Interviewer: What surface does this nanobody cover on its target, 30S ribosomal protein S6 from Phascolarctobacterium?

Designer: Mostly a face of beta strands, where hydrophobic side chains lie among charged ones, plus adjoining loops. All structures and binding outcomes here are computed, not measured.

Interviewer: The target sequence is: MRKEYEMVFIVKPIEKKQFEVAIQKIENIITDNGDDIKVTERWGKKHIAYQINGFNEGLFAFIIFQAEDKTVKNLEKMINHTDEIIQNMIIRKEMESSKQLYRLK

The starting nanobody, numbered sequentially rather than by an antibody scheme, is: QVQLQESGGGLVQAGGSLRLSCAASGIISDLYVMAWYRQTPGKQRERIAIILQQGTIDYVDSVKGRFTISRDDAKNTMYLQMNSLIPEDTAVYYCNLLEIDGGTRTEFWGRGTQVTVSS

Here is the predicted structure of the unmutated complex.
Amino acid sequence: MRKEYEMVFIVKPIEKKQFEVAIQKIENIITDNGDDIKVTERWGKKHIAYQINGFNEGLFAFIIFQAEDKTVKNLEKMINHTDEIIQNMIIRKEMESSKQLYRLK
Amino acid sequence: QVQLQESGGGLVQAGGSLRLSCAASGIISDLYVMAWYRQTPGKQRERIAIILQQGTIDYVDSVKGRFTISRDDAKNTMYLQMNSLIPEDTAVYYCNLLEIDGGTRTEFWGRGTQVTVSS
């Protein structure tokens, strides 16, 4: 059963190519399972109030997608092994009042 | 702290139009996302339209072609133009703002405005 998710993630502010590679990795996991990306918006380099892995800036992106829960688990696995992604926040929109998915690396 | 104030709700005949407004104040981050939700009694709130930081827009299928979300950044005000209204659009409409501040995600809600569509 597919549900709607929102995702914010932050990439190290070193190279724009790494930002695009990270976006592509995330989008590929979603589409490889036959799931649907509704929107992707690049926010670019922004300040981070607390340092994350020694960075006080990051490259931000926002994605809305519809996916099965297994896709979210696969995203979390990939992110855990992707050094370029320093934070992600995934939330399930259809049950937003009671359930949220957060991860800080 | 962010505060949201909806206006523009009311009673309208089927086929009619309404324009909702949501005035936002107290935003402290330059990263935020705004959306309209609606709720009928006994059901979960449903996001019906969202406008992203750079202006990307998404709608649920049930309102596509009839509703238009927009934002006036100078006034920190979001709008929902609702055309071709049907009785199934009857709900309380809520303004929603998601503020991103580095490693934190904070969500704010307005009090809601009633929209009633009579047949």

How do they meet?

Designer: The binder's CDR2 hydrogen-bonds to target Glu41, while CDR1 and CDR3 rest against target Trp43 and Phe60. Each variant faces the incumbent, the best design so far.

Interviewer: Is binding better or worse with L52I+G55P+T56I?

Designer: Predicted to be far worse, with no reliable pose. All three original CDR2 residues contact target Glu41. Proline cannot donate a backbone hydrogen bond and isoleucine lacks threonine's hydroxyl, which may undo that attachment.

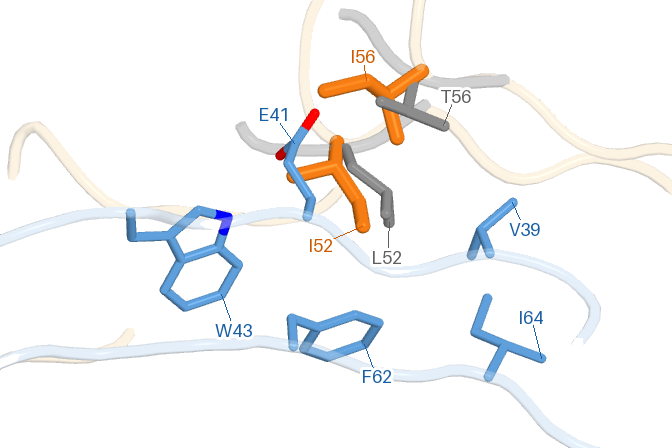
L52I+T56I overlaid on the earlier pose near target Val39, Glu41 and Phe62, with old side chains gray, new ones orange and target residues blue. These views use one predicted model apiece and draw its polar contacts as dashes; the discussion ignores those that don't recur across predictions.

Interviewer: If we make I57T+D58Y+G103I, do we lose affinity?

Designer: No, we gain predicted affinity, and this becomes the incumbent. In CDR2, Tyr58 trades a salt bridge with target Lys38 for a hydrogen bond to target Glu4 and packing against Glu4, Lys38 and Ile64. In CDR3, Ile103 leans on target Gln87, replacing a backbone hydrogen bond. Binder position 57 stays peripheral. Broader packing plausibly helps.

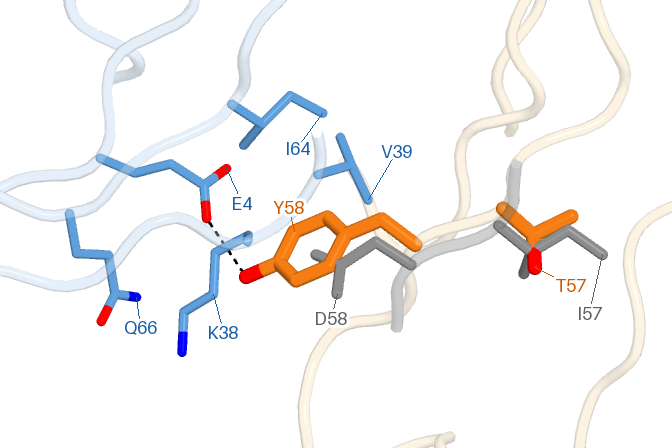
D58Y+I57T near target Glu4, Lys38 and Ile64.

Interviewer: Does D30G+L52T+G55T hold the target as well as the incumbent?

Designer: No, its modelled hold is far weaker. The binder's Thr52 adds a hydrogen bond to target Glu41, but positions 53, 54 and 55 lose their backbone bonds to it. Replacing flexible glycine may distort the turn. In CDR1, position 30 loses only a faint contact.

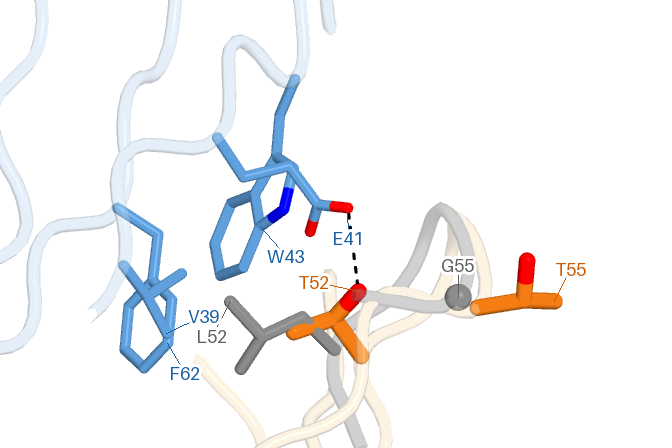
L52T+G55T near target Glu41, Trp43 and Phe62.

Interviewer: Would L52E+G102H be a step backward?

Designer: Yes, predicted binding worsens greatly, and no dependable pose emerges. The binder's Leu52 lies against target Glu41 and Phe62, probably a poor place for negative charge. Histidine might also crowd CDR3, where Gly102 only grazes the target.

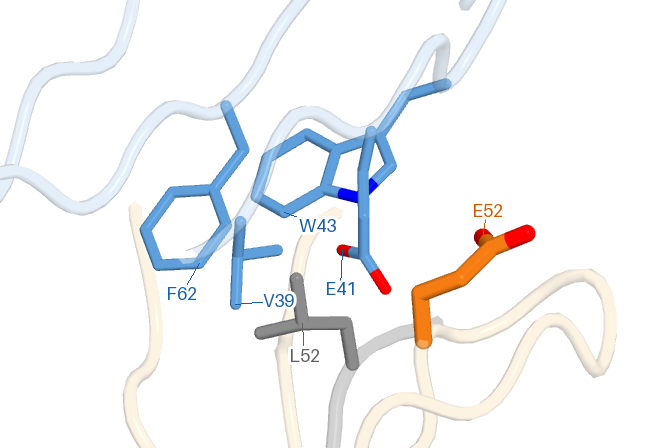
L52E near target Glu41 and Phe62.

Interviewer: What is the expected effect of T57I+Y58E+I103P?

Designer: It is expected to diminish binding. The binder's Glu58 packs only against target Val39, giving up tyrosine's contacts, while Ile57 has no stable contact. Its Pro103 meets target Ile52 instead of Gln87. Losing the aromatic ring may contribute.

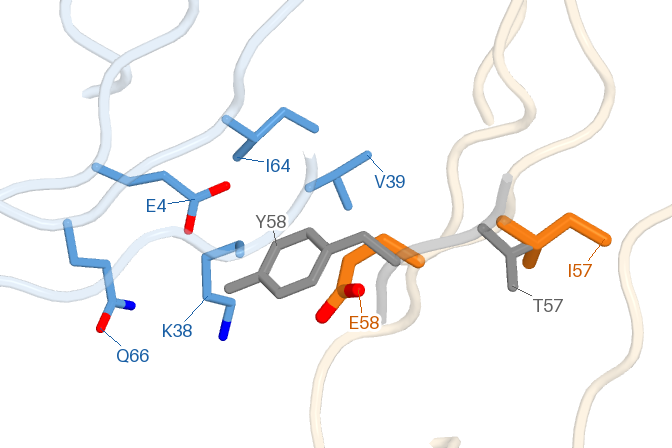
Y58E+T57I near target Glu4, Lys38 and Val39.

Interviewer: Does Y58D+D101V+I103G give the target a stronger partner?

Designer: No, a far weaker one in the prediction, without a credible pose. Two edits restore starting residues, and the third replaces binder Asp101, whose side chain hydrogen-bonds to target Ala49's backbone. Those losses may add up.

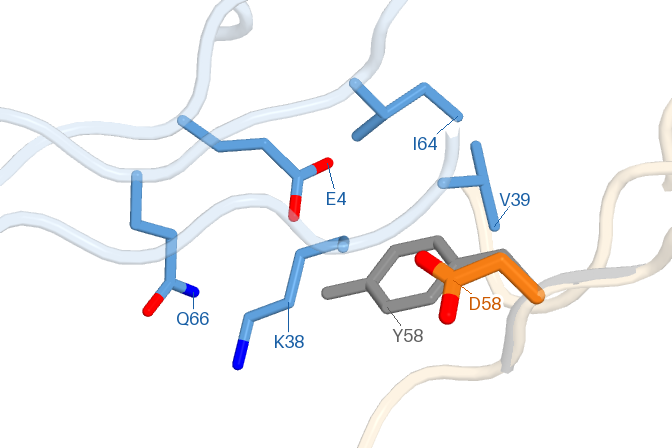
Y58D overlaid on the earlier pose near target Glu4, Lys38 and Ile64.

Interviewer: Is binding better or worse with Q53P+Y58V+I103P?

Designer: Worse, as modelled. The binder's Pro53 still meets target Trp43 but loses the backbone bond to Glu41. Its Val58 reaches only target Val39, and Pro103 merely brushes the surface. Thinner contact at all three sites could explain it.

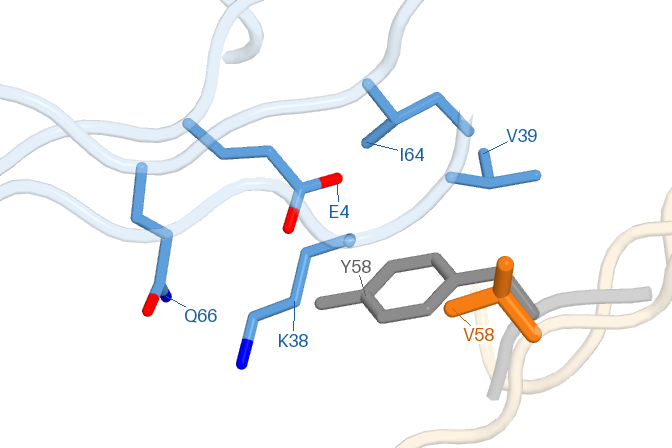
Y58V near target Lys38, Val39 and Ile64.

Interviewer: If we make Q53N+R105Y, do we lose affinity?

Designer: No, predicted affinity rises, giving a new incumbent. The binder's Asn53 keeps glutamine's contacts. In CDR3, Tyr105 retains packing on target Met89, dropping arginine's Ile91 contact, its salt bridge with Glu6 and its proximity to positive Lys93. Relieved repulsion may help, but hydrogen bonds from binder Tyr58 and Asp101 also vanish, so the contacts explain little.

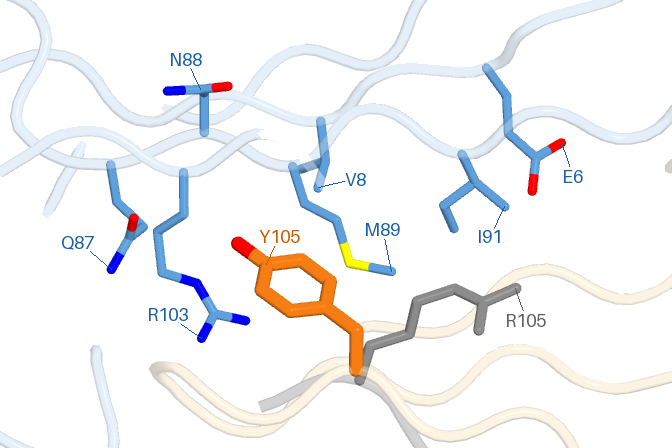
R105Y near target Glu6, Met89 and Ile91.

Interviewer: Does V33I+G55R+I100W hold on as well as the incumbent?

Designer: No, predicted binding is far poorer, with no settled pose. Binder Val33 in CDR1 and Ile100 in CDR3 both lie against target Trp43, and Gly55 bonds to target Glu41. Every replacement is larger, so crowding is plausible.

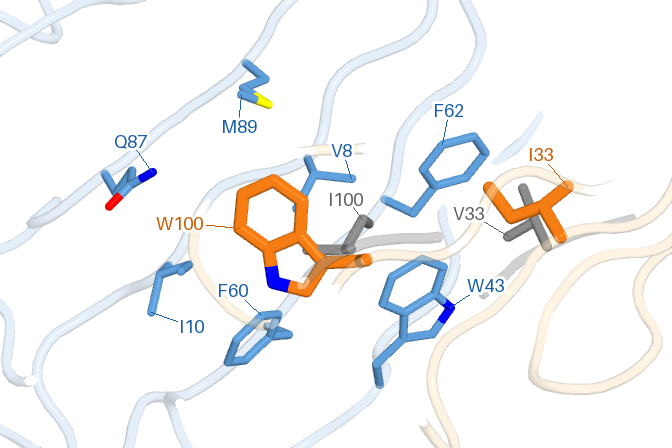
I100W+V33I near target Val8, Trp43 and Phe62.

Interviewer: Would I50E+T56S+D101S be a step backward?

Designer: No, it is a predicted step forward and the new incumbent. Binder Ser56 preserves threonine's hydrogen bonds to target Glu41, while Ser101 gives up a faint contact. In CDR2, Glu50 still packs on target Ile64, despite sitting near negative Glu6. Binder Leu52 now reaches target Ile64, Tyr58 reaches Val39, and framework Arg47 packs on Lys93, suggesting a snugger fit.

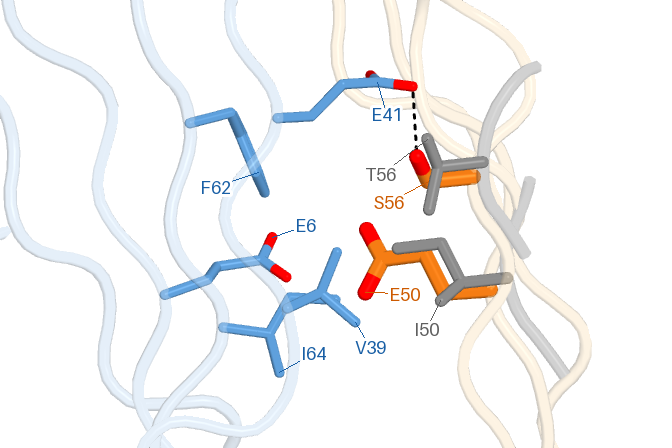
T56S+I50E near target Glu6, Glu41 and Ile64.

Interviewer: What is the expected effect of L52Y+T57S+L98F?

Designer: It is expected to diminish binding sharply, leaving no reliable pose. The binder's Leu52 nestles among target Val39, Glu41, Phe62 and Ile64, where tyrosine may not fit. Its Thr57 and Leu98 make only glancing contacts, though phenylalanine adds bulk too.

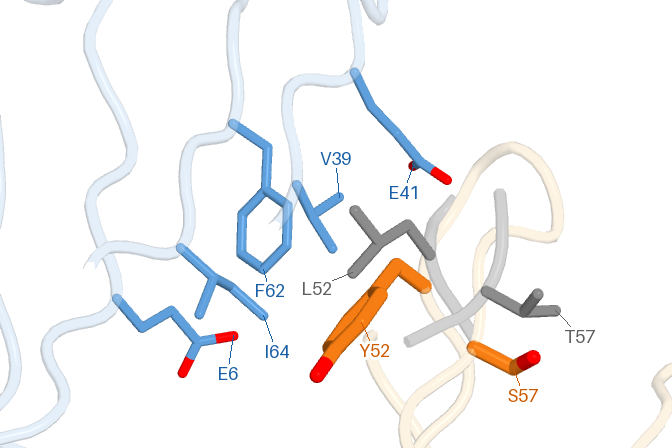
L52Y+T57S near target Val39, Phe62 and Ile64.

Interviewer: Does V33L+S56R+Y58T give the target a stronger partner?

Designer: No, a much weaker predicted partner, whose placement is uncertain. The binder loses Ser56's hydroxyl beside target Glu41 and Tyr58's ring over target Lys38, Val39 and Ile64. Leucine could also disturb the fit against target Trp43 and Phe62.

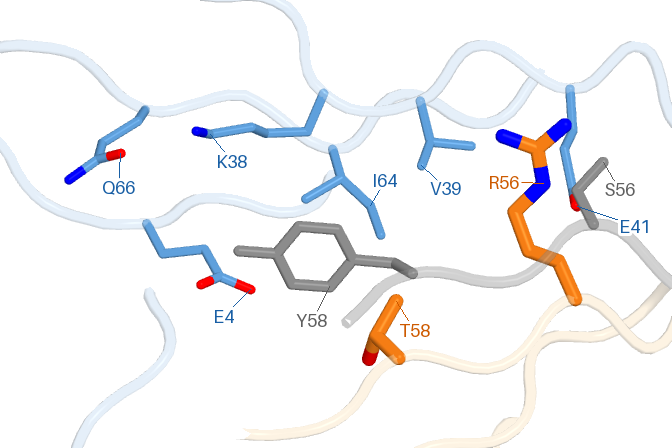
S56R+Y58T near target Lys38, Glu41 and Ile64.

Interviewer: Is binding better or worse with L52Q+Q54M+S101G?

Designer: Far worse by prediction, with no trustworthy pose. Glutamine puts a polar group in binder Leu52's largely hydrophobic site, a likely cost. Methionine replaces binder Gln54 against target Glu41 and Trp43, while binder Ser101 has no lasting contact to lose.

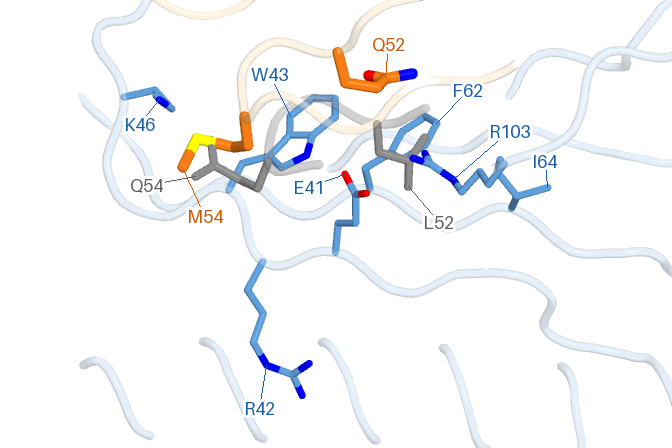
L52Q+Q54M near target Glu41, Trp43 and Phe62.

Interviewer: If we make L98E+T106I, do we lose affinity?

Designer: Yes, computed affinity falls steeply. In CDR3, Glu98 gains a salt bridge with target Lys93 but puts negative charge near target Glu6, which leucine only brushes. Binder Glu107 swaps its hydrogen bonds to target Ser98 for a salt bridge with Lys99, and position 106 stays uninvolved. Repulsion and rearrangement may outweigh the new bridges.

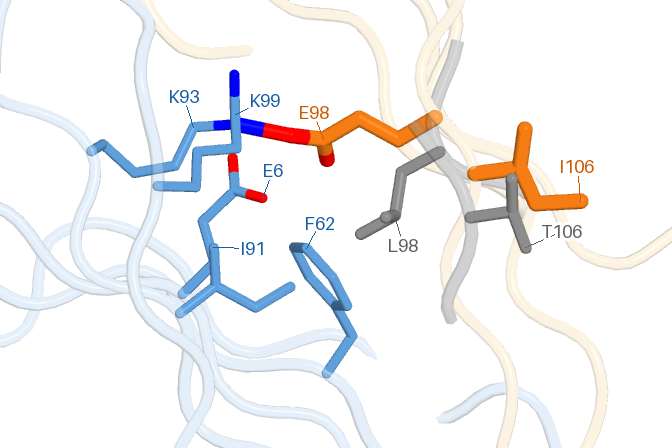
L98E+T106I near target Glu6, Lys93 and Lys99.

Interviewer: Does Y58E+G102H hold on as well as the incumbent?

Designer: No, its predicted grip is far weaker, and the pose is unresolved. Glutamate replaces a ring that packs widely and hydrogen-bonds to target Glu4, itself acidic. Histidine adds bulk near target Ile48, Ala49 and Gln87. Either could be responsible.

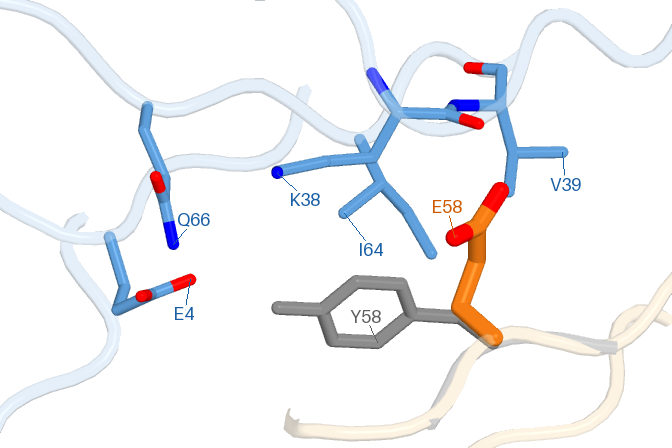
Y58E overlaid on the earlier pose near target Glu4, Lys38 and Val39.

Interviewer: Would E50I+I103G+Y105R be a step backward?

Designer: Yes, modelled binding worsens greatly with these starting residues restored. Binder Ile50 keeps contact with target Ile64, but Gly103 loses packing on target Ile52 and Gln87. Binder Arg105 gives up target Met89 and Gln100 and sits near positive Lys93. Packing by binder Val33, Leu52 and Tyr58 also thins, suggesting a looser interface.

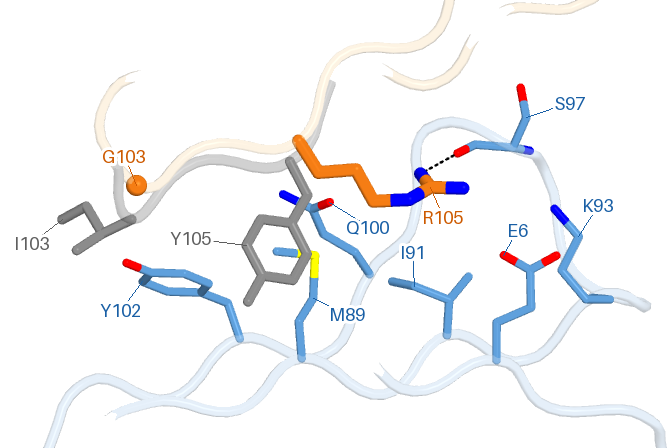
Y105R+I103G near target Met89, Ile91 and Lys93.

Interviewer: Which design comes out best?

Designer: The one carrying I50E+Q53N+T56S+I57T+D58Y+D101S+G103I+R105Y. It is predicted to bind far better than the start, with a confidently modelled interface.

Its sequence is: QVQLQESGGGLVQAGGSLRLSCAASGIISDLYVMAWYRQTPGKQRERIAEILNQGSTYYVDSVKGRFTISRDDAKNTMYLQMNSLIPEDTAVYYCNLLEISGITYTEFWGRGTQVTVSS

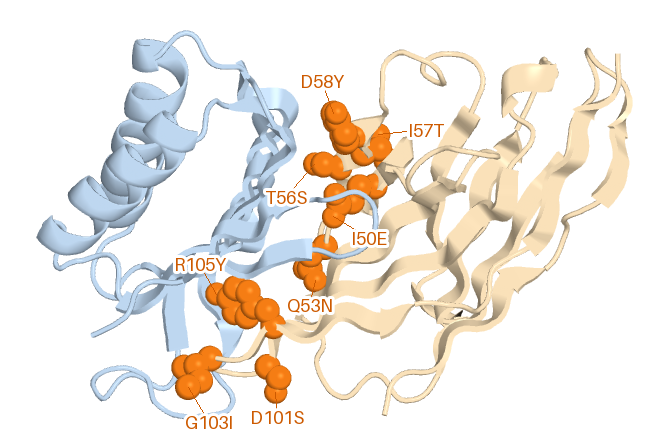
The whole final complex, target pale blue and binder pale orange, with side chains that differ from the start as orange spheres.

Interviewer: What does this target want from a binder?

Designer: The predictions favor a CDR2 whose backbone, at positions 53 to 56, hydrogen-bonds to target Glu41, with glycine at 55 and a small hydroxyl side chain at 56. They favor leucine at binder position 52 against target Phe62, tyrosine at 58 across target Lys38, Val39 and Ile64, and moderate aliphatic residues at 31, 33 and 100 around target Trp43.

In CDR3, Ile103 against target Gln87 and Tyr105 against target Met89 and Ile91 complete the packing. Binder Arg47 pairs with target Glu4 and Glu6, and binder Glu107 with target Lys93.

The predictions disfavor proline in the CDR2 turn, extra bulk near target Trp43, replacing binder Leu52 or Tyr58, and giving up packing for charge, although binder Glu50 is accommodated. Because the edits come in groups, each single-position preference remains an inference.